Mutating a nanobody against a Stenotrophomonas peptidase-domain protein

The target was a peptidase S24/S26A/S26B/S26C domain-containing protein from Stenotrophomonas.

Target sequence: MTPIVHQPSPPAIGQTPDAHSEFSDTARWATVALTDSQNAPRYVPGDVLVIDLEVTEFRGDALYAVEIDGEALIRYVQVRPAGLYVYALSGIYEGHTIPRAALRVLGLVTYANTLRRV

Starting nanobody, numbered sequentially along the chain: QVQLQESGGGLVQPGGSLRLSCAASGLTIPFGAMSWYRQAPGKERELVATTFLRSGSTQYADSVKGRFTISRDNAKNTVSLQMNSLKPEDTAVYYCNLRDTLNPGRPDYWGQGTQVTVSS

Computed backbone of the complex, before any changes:
Amino acid sequence: MTPIVHQPSPPAIGQTPDAHSEFSDTARWATVALTDSQNAPRYVPGDVLVIDLEVTEFRGDALYAVEIDGEALIRYVQVRPAGLYVYALSGIYEGHTIPRAALRVLGLVTYANTLRRV
Amino acid sequence: QVQLQESGGGLVQPGGSLRLSCAASGLTIPFGAMSWYRQAPGKERELVATTFLRSGSTQYADSVKGRFTISRDNAKNTVSLQMNSLKPEDTAVYYCNLRDTLNPGRPDYWGQGTQVTVSS
């Protein structure tokens, strides 16, 4: 069995912010514990994402928190000739291309704390 | 843990106004939605209004559009429902609700409810 490679030092942002943590400012940083496999195999249930809430527009190919019909979703957004391609890594949901002006960015995923098998 | 506390209910004449408030304390849900539901005697609980806490988007039941306004005071971590032009049909127990929009399988949080009675 091959261990899953741990992502570098995500902050230990639990339910109680640490005043000395780099990510303690909850007006800027959100932590999200994933409960689904929409972005498997890279991100799986139990992984913790750190989201920069100051990023409110597309800033290049990356993983974002976006709003669709009022709901928050974790989606990859990628530049394509026809616009911005929005998809989940697992492919369980069909990706789609939208105009740049239609994208509603809630934040940028900047770090992850991933589980690894031992 | 999250605790929700409603206030502002009462008795009012038709055409009157009330302002409900819901104070949230405890765990912060970064991509949350706060809603008001109501339940009249013998009826099922129904959604009245929602605000999405990150974006500020709002949604209303058709029966209250133009009369009710949901709003948030970030400094006080409260959500309010301004209810104008009240009708006897608005009589109900009003409940505050908080849900995690990113993780919809998690249980919602509910307040204890506040009574609104619209009667002449």
């Amino acid at each position: 069995m091959t261990p899953i490679v741990h992502q570098p030092s995500p902050p230990a942002i639990g339910q109680t912010p640490d005043a000395h943590s780099e990510f303690s400012d909850t007006a800027r940083w959100a932590t999200v514990a994933l409960t689904d496999s929409q972005n498997a195999p890279r991100y799986v249930p139990g992984d913790v994402l750190v989201i920069d809430l100051e990023v409110t527009e597309f800033r290049g190919d990356a993983l974002y928190a976006v709003e669709i019909d009022g709901e928050a979703l974790i989606r990859y957004v990628q530049v394509r000739p026809a616009g911005l391609y929005v998809y989940a890594l697992s492919g369980i949901y069909e990706g789609h291309t939208i105009p740049r002006a239609a994208l509603r960015v809630l934040g940028l995923v900047t770090y992850a704390n991933t589980l690894r098998r031992v | 843990q999250v605790q929700l506390q409603e206030s502002g209910g009462g008795l009012v004449q038709p055409g009157g106004s009330l302002r409900l408030s819901c104070a949230a304390s405890g765990l912060t849900i970064p991509f949350g939605a706060m809603s008001w539901y109501r339940q009249a005697p013998g009826k099922e609980r129904e959604l009245v209004a929602t605000t999405f806490l990150r974006s500020g988007s709002t949604q209303y039941a058709d029966s209250v559009k133009g009369r009710f306004t949901i709003s948030r005071d970030n400094a006080k971590n409260t959500v309010s429902l301004q209810m104008n032009s009240l009708k006897p049909e608005d009589t109900a127990v009003y409940y505050c609700n908080l849900r995690d929009t990113l993780n919809p399988g998690r249980p919602d949080y509910w307040g204890q409810g506040t009574q609104v009675t619209v009667s002449s």

All structures and binding outcomes here were predicted by computer, and none was measured in an assay.

Step 1. The binder carrying T101N was predicted to underperform the running best, at this point the starting design. In CDR3, Thr101 had packed against target Glu71, whereas the asparagine variant could not be docked with confidence. Both side chains are small and polar, so threonine's branched shape or the placement of its hydroxyl may have mattered. Thr101 stayed.

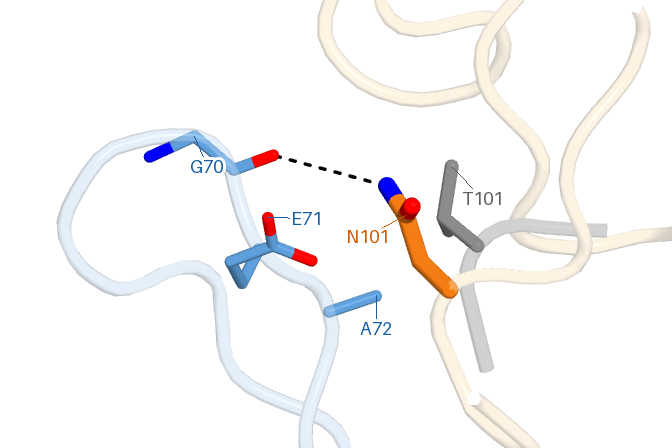
T101N beside target Gly70, Glu71 and Ala72, with the old side chain gray, the new one orange and target residues blue. Dashes in these pictures mark polar contacts in a single prediction; the discussion ignores those that don't recur across predictions.

Step 2. With S57G+R99H installed, the model gave a roughly equivalent binder. Ser57 in CDR2 had only grazed the target, and glycine made no lasting contact. In CDR3, Arg99 had formed a salt bridge with target Glu71, which the shorter, mostly neutral histidine scarcely reached. As the pose shifted, binder Arg54 left target Leu106, while binder Thr101 gained a backbone-to-backbone hydrogen bond with target Ala72, perhaps offsetting the losses. Neither mutation was kept.

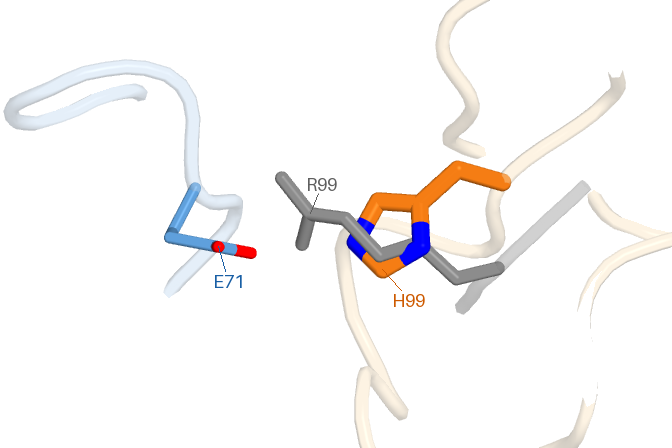
R99H with target Glu71.

Step 3. After T28S+F52Y, the binder showed a predicted gain in affinity and became the running best. Ser28 in CDR1 brushed target Ala19 and Glu22, where threonine had made no stable contact. Tyr52 in CDR2 rested on target Gly70, as phenylalanine had. The pose shifted, and binder Thr101 formed the backbone bond to target Ala72. Such pairing along a strand may have helped, but neither mutation could be credited alone.

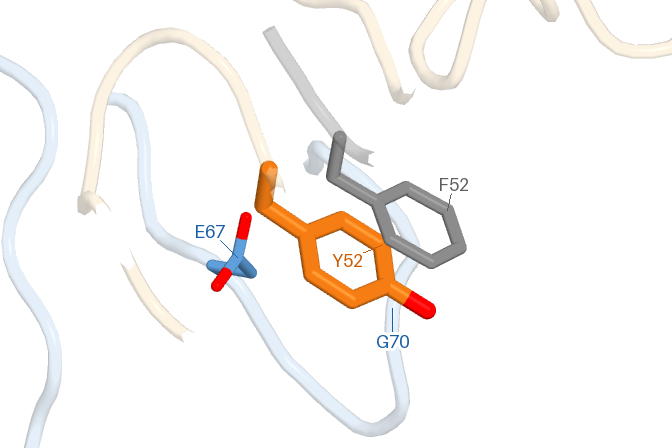
F52Y with target Glu67 and Gly70.

Step 4. The G105S variant was expected to bind more avidly than the running best and was carried forward. Neither glycine nor serine at this CDR3 position touched the target consistently, so contacts did not explain the gain. Serine permits fewer backbone conformations and may have steadied the loop.

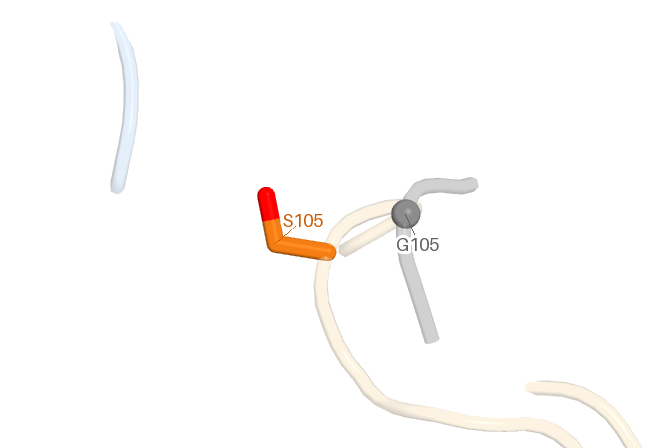
G105S, with no target residue near enough to be drawn.

Step 5. P30V+T101V was computed to be far weaker than the running best and was discarded. Pro30 in CDR1 had lain against target Val32, and Thr101 had contacted target Glu71 and Ala72. No reliable pose remained. The valines removed both proline's backbone constraint and threonine's hydroxyl, and either loss could have been responsible.

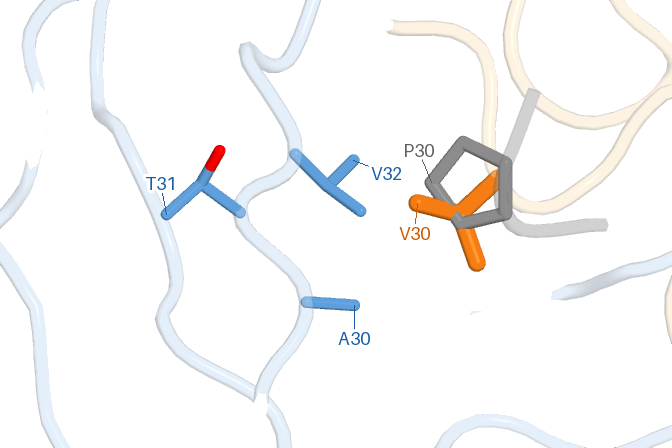
P30V with target Ala30, Thr31 and Val32.

Step 6. In the model, I29F+R54L behaved as a severely compromised binder and was rejected. Ile29 in CDR1 had no persistent target contact, while Arg54 in CDR2 had packed on target Leu53. The variant's placement was uncertain. Phenylalanine may have distorted CDR1, or leucine may have lacked arginine's reach and charge, but the pair could not be separated.

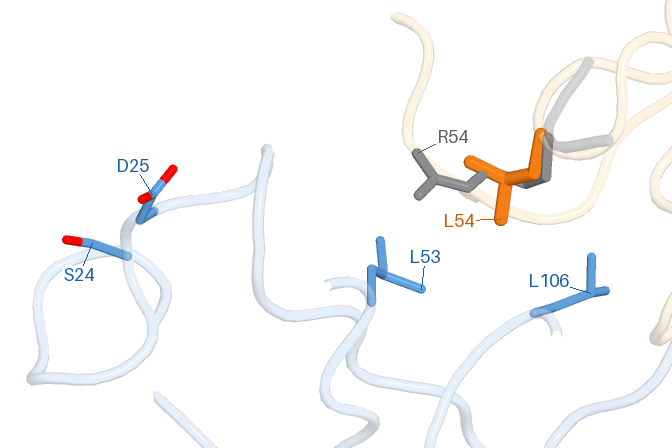
R54L with target Ser24, Asp25, Leu53 and Leu106.

Step 7. Carrying T101I, the binder was predicted to fall far short of the running best. The model found no dependable complex to replace the one in which Thr101 met target Glu71 and Ala72. Isoleucine retains threonine's branching but is larger and has no hydroxyl, suggesting that branching alone was insufficient beside this acidic strand. Threonine was retained.

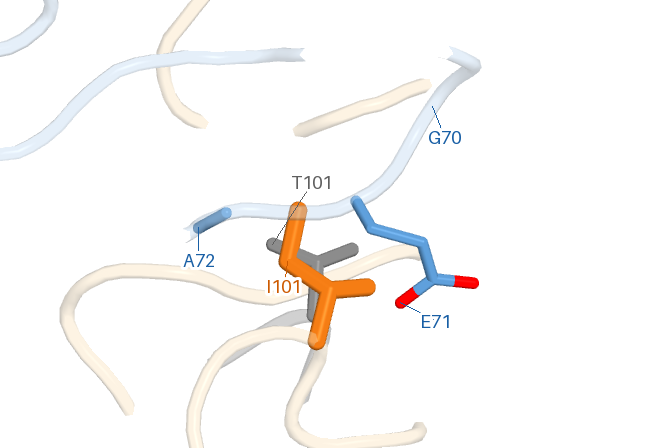
T101I with target Gly70, Glu71 and Ala72.

Step 8. With P107E installed, the binder was modelled as about equivalent to the running best. This CDR3 position made no sustained target contact as proline or glutamate, which probably explained why an added charge mattered so little. The mutation was not adopted.

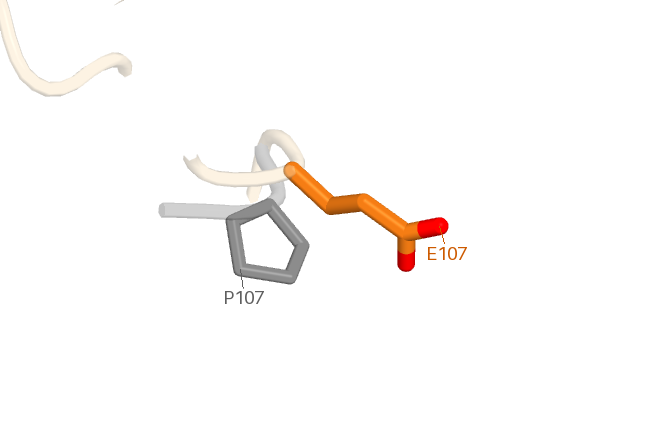
P107E, with no target residue within drawing range.

Step 9. After N103H, predicted affinity was about level with the running best. Asn103 in CDR3 had packed on target Thr35 and hydrogen-bonded to it. In a shifted pose, histidine preserved the packing but bonded to the backbone of target Ala33 instead. One polar contact apparently substituted for another, and Asn103 stayed.

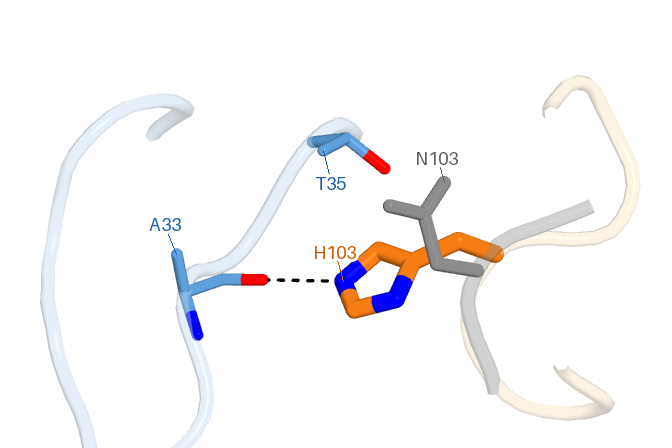
N103H with target Ala33 and Thr35.

Step 10. The T101P variant was expected to bind far less avidly than the running best and was dropped. Thr101 had packed on target Glu71 and paired its backbone with target Ala72, but proline yielded no credible pose. Proline lacks both a hydroxyl and a backbone NH, and its ring restricts the chain, making it a plausible obstacle to strand pairing.

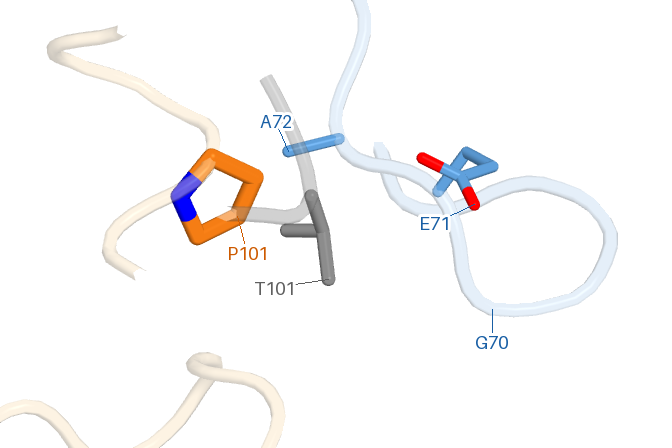
T101P with target Gly70, Glu71 and Ala72.

Step 11. Against the running best, L27Y+F31W was computed to be much weaker and was set aside. In CDR1, Leu27 had no regular target contact, but Phe31 had nestled among target Ile51, Leu53, Ala65, Ala72 and Leu106. The variant could not be placed reliably. Tryptophan may have fitted this hydrophobic pocket poorly, although an effect of Tyr27 on the loop could not be excluded.

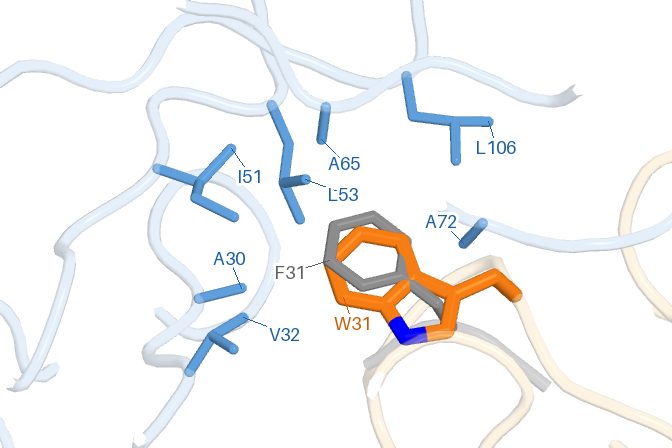
F31W with target Ala30, Val32, Ile51, Leu53, Ala65, Ala72 and Leu106.

Step 12. Variant Y52D behaved in prediction as a badly compromised binder. Tyr52 in the running best packed against target Glu67 and Gly70, and aspartate left no trustworthy pose. It would bring a negative charge near target Glu67 and Asp69, so repulsion was a likely cause. Tyr52 was retained.

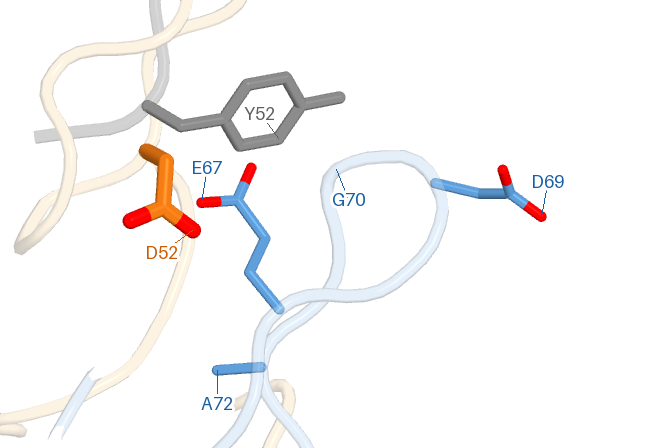
Y52D with target Glu67, Asp69, Gly70 and Ala72.

Step 13. The binder carrying S28N was predicted to roughly match the running best. Neither residue held a lasting target contact, but the pose moved. Binder Phe31 gained packing on target Ala30, and binder Leu102 on target Leu73. Binder Thr101 exchanged its backbone pairing with target Ala72 for a different hydrogen bond to that residue's backbone. These adjustments seemed to balance, and Ser28 stayed.

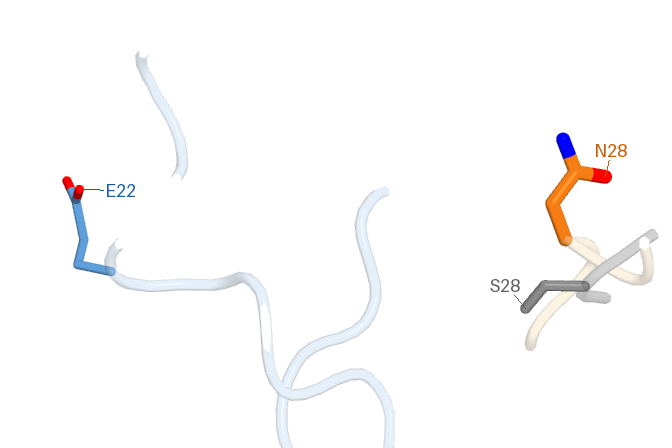
S28N with target Glu22.

Step 14. With F31Y+S55D installed, the model gave a far inferior binder, which was rejected. Phe31 had filled the hydrophobic pocket, and Ser55 in CDR2 had hydrogen-bonded to target Glu67. No convincing pose survived. Tyrosine could have buried a hydroxyl among nonpolar side chains, and aspartate could have repelled the glutamate. Either might have sufficed.

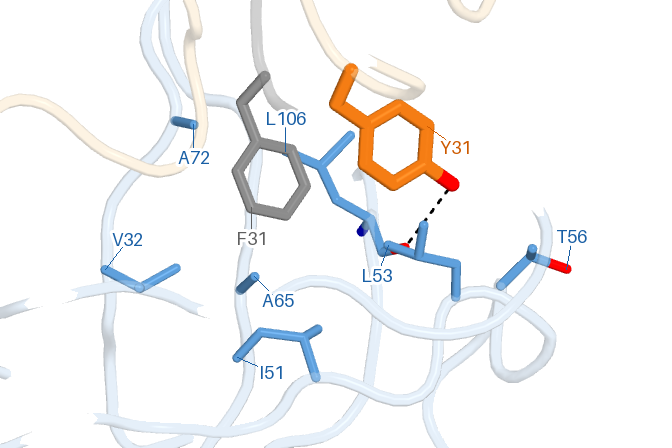
F31Y with target Val32, Ile51, Leu53, Thr56, Ala65, Ala72 and Leu106.

Step 15. After T101R, the binder showed a predicted loss in affinity. In a shifted pose, arginine formed a salt bridge with target Glu67, bonded to the backbone of target Gly70 and packed on target Ala72, while binder Leu102 reached target Leu73. However, threonine's packing on target Glu71 and backbone pairing with Ala72 were gone. The new contacts apparently did not make up for that close fit, so Thr101 remained.

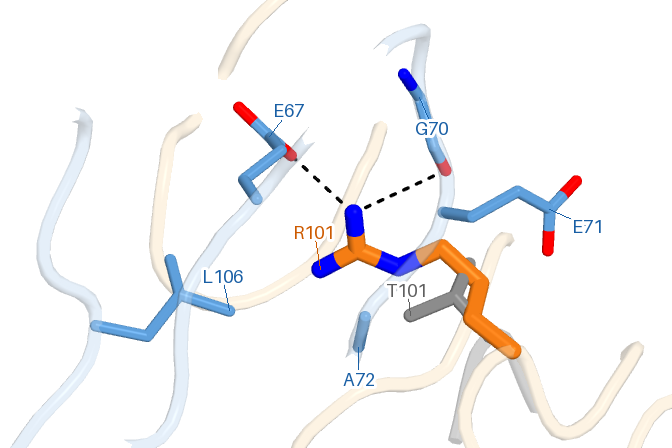
T101R with target Glu67, Gly70, Glu71, Ala72 and Leu106.

Step 16. The Y52T+L53M variant was expected to bind far more avidly and became the running best. Thr52 preserved tyrosine's packing on target Glu67 and Gly70 and added a hydrogen bond to Glu67. Binder position 53, also in CDR2, made no stable target contact as leucine or methionine. With the pose shifted, binder Ser57 also bonded to Glu67, and binder Thr101 gained a further bond to the backbone of target Ala72. The smaller threonine may have let CDR2 gather hydroxyls around the carboxylate, though Met53 could also have contributed.

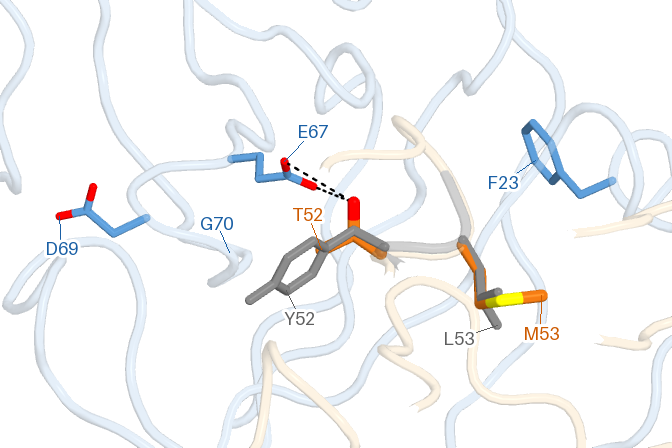
Y52T+L53M with target Phe23, Glu67, Asp69 and Gly70.

Step 17. F31L+T52I was computed to be far weaker than the running best and was not kept. Phe31 had occupied the pocket, also touching target Ala30 and Val32, while Thr52 had bonded to target Glu67. The variant could not be positioned with confidence. Leucine may have underfilled the pocket, and isoleucine had no hydroxyl for the glutamate, but their effects were not isolated.

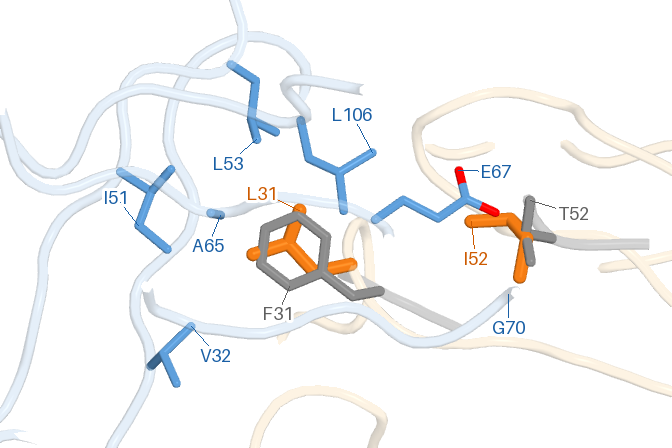
F31L+T52I with target Val32, Ile51, Leu53, Ala65, Glu67, Gly70 and Leu106.

The best design overall came from step 16 and differed from the start by T28S+F52T+L53M+G105S. It was predicted to bind far better than the starting nanobody, with moderate confidence in the modelled interface.

Final sequence: QVQLQESGGGLVQPGGSLRLSCAASGLSIPFGAMSWYRQAPGKERELVATTTMRSGSTQYADSVKGRFTISRDNAKNTVSLQMNSLKPEDTAVYYCNLRDTLNPSRPDYWGQGTQVTVSS

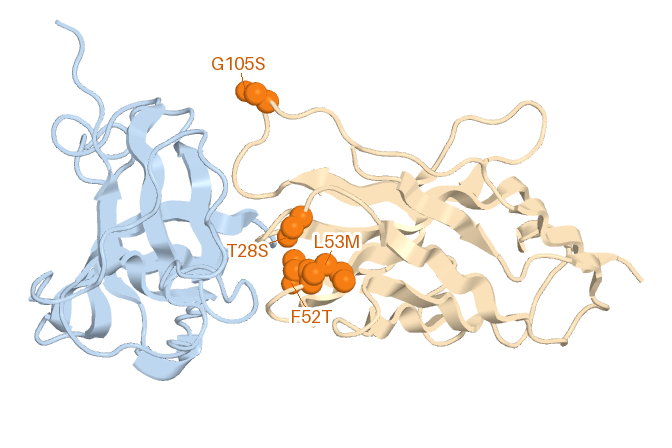
The final complex, with the target pale blue, the binder pale orange and side chains that differ from the start as orange spheres.

The predictions favored a binder that combined hydrophobic packing with small polar side chains. Binder Phe31 filled the pocket formed by target Ala30, Val32, Ile51, Leu53, Ala65, Ala72 and Leu106, flanked by binder Pro30 and Arg54. Binder Leu102 added nonpolar packing on target Val32, Ala72 and Ile74. Variants with tryptophan, tyrosine or leucine at binder position 31 all fared far worse, though each carried a second mutation.

Around target Glu67, the predictions favored neutral hydroxyls from binder Thr52, Ser55 and Ser57, and argued against acidic residues, most clearly at position 52. Beside target Glu71 and Ala72, they favored threonine at binder position 101, with its backbone paired to the strand. Asparagine, isoleucine, proline and arginine there each weakened predicted binding on their own. Binder Arg99 supplied a salt bridge to target Glu71 that appeared dispensable in one paired change, and binder position 103 accepted either asparagine or histidine against target Thr35. Away from the interface, the predictions favored serine over glycine at binder position 105.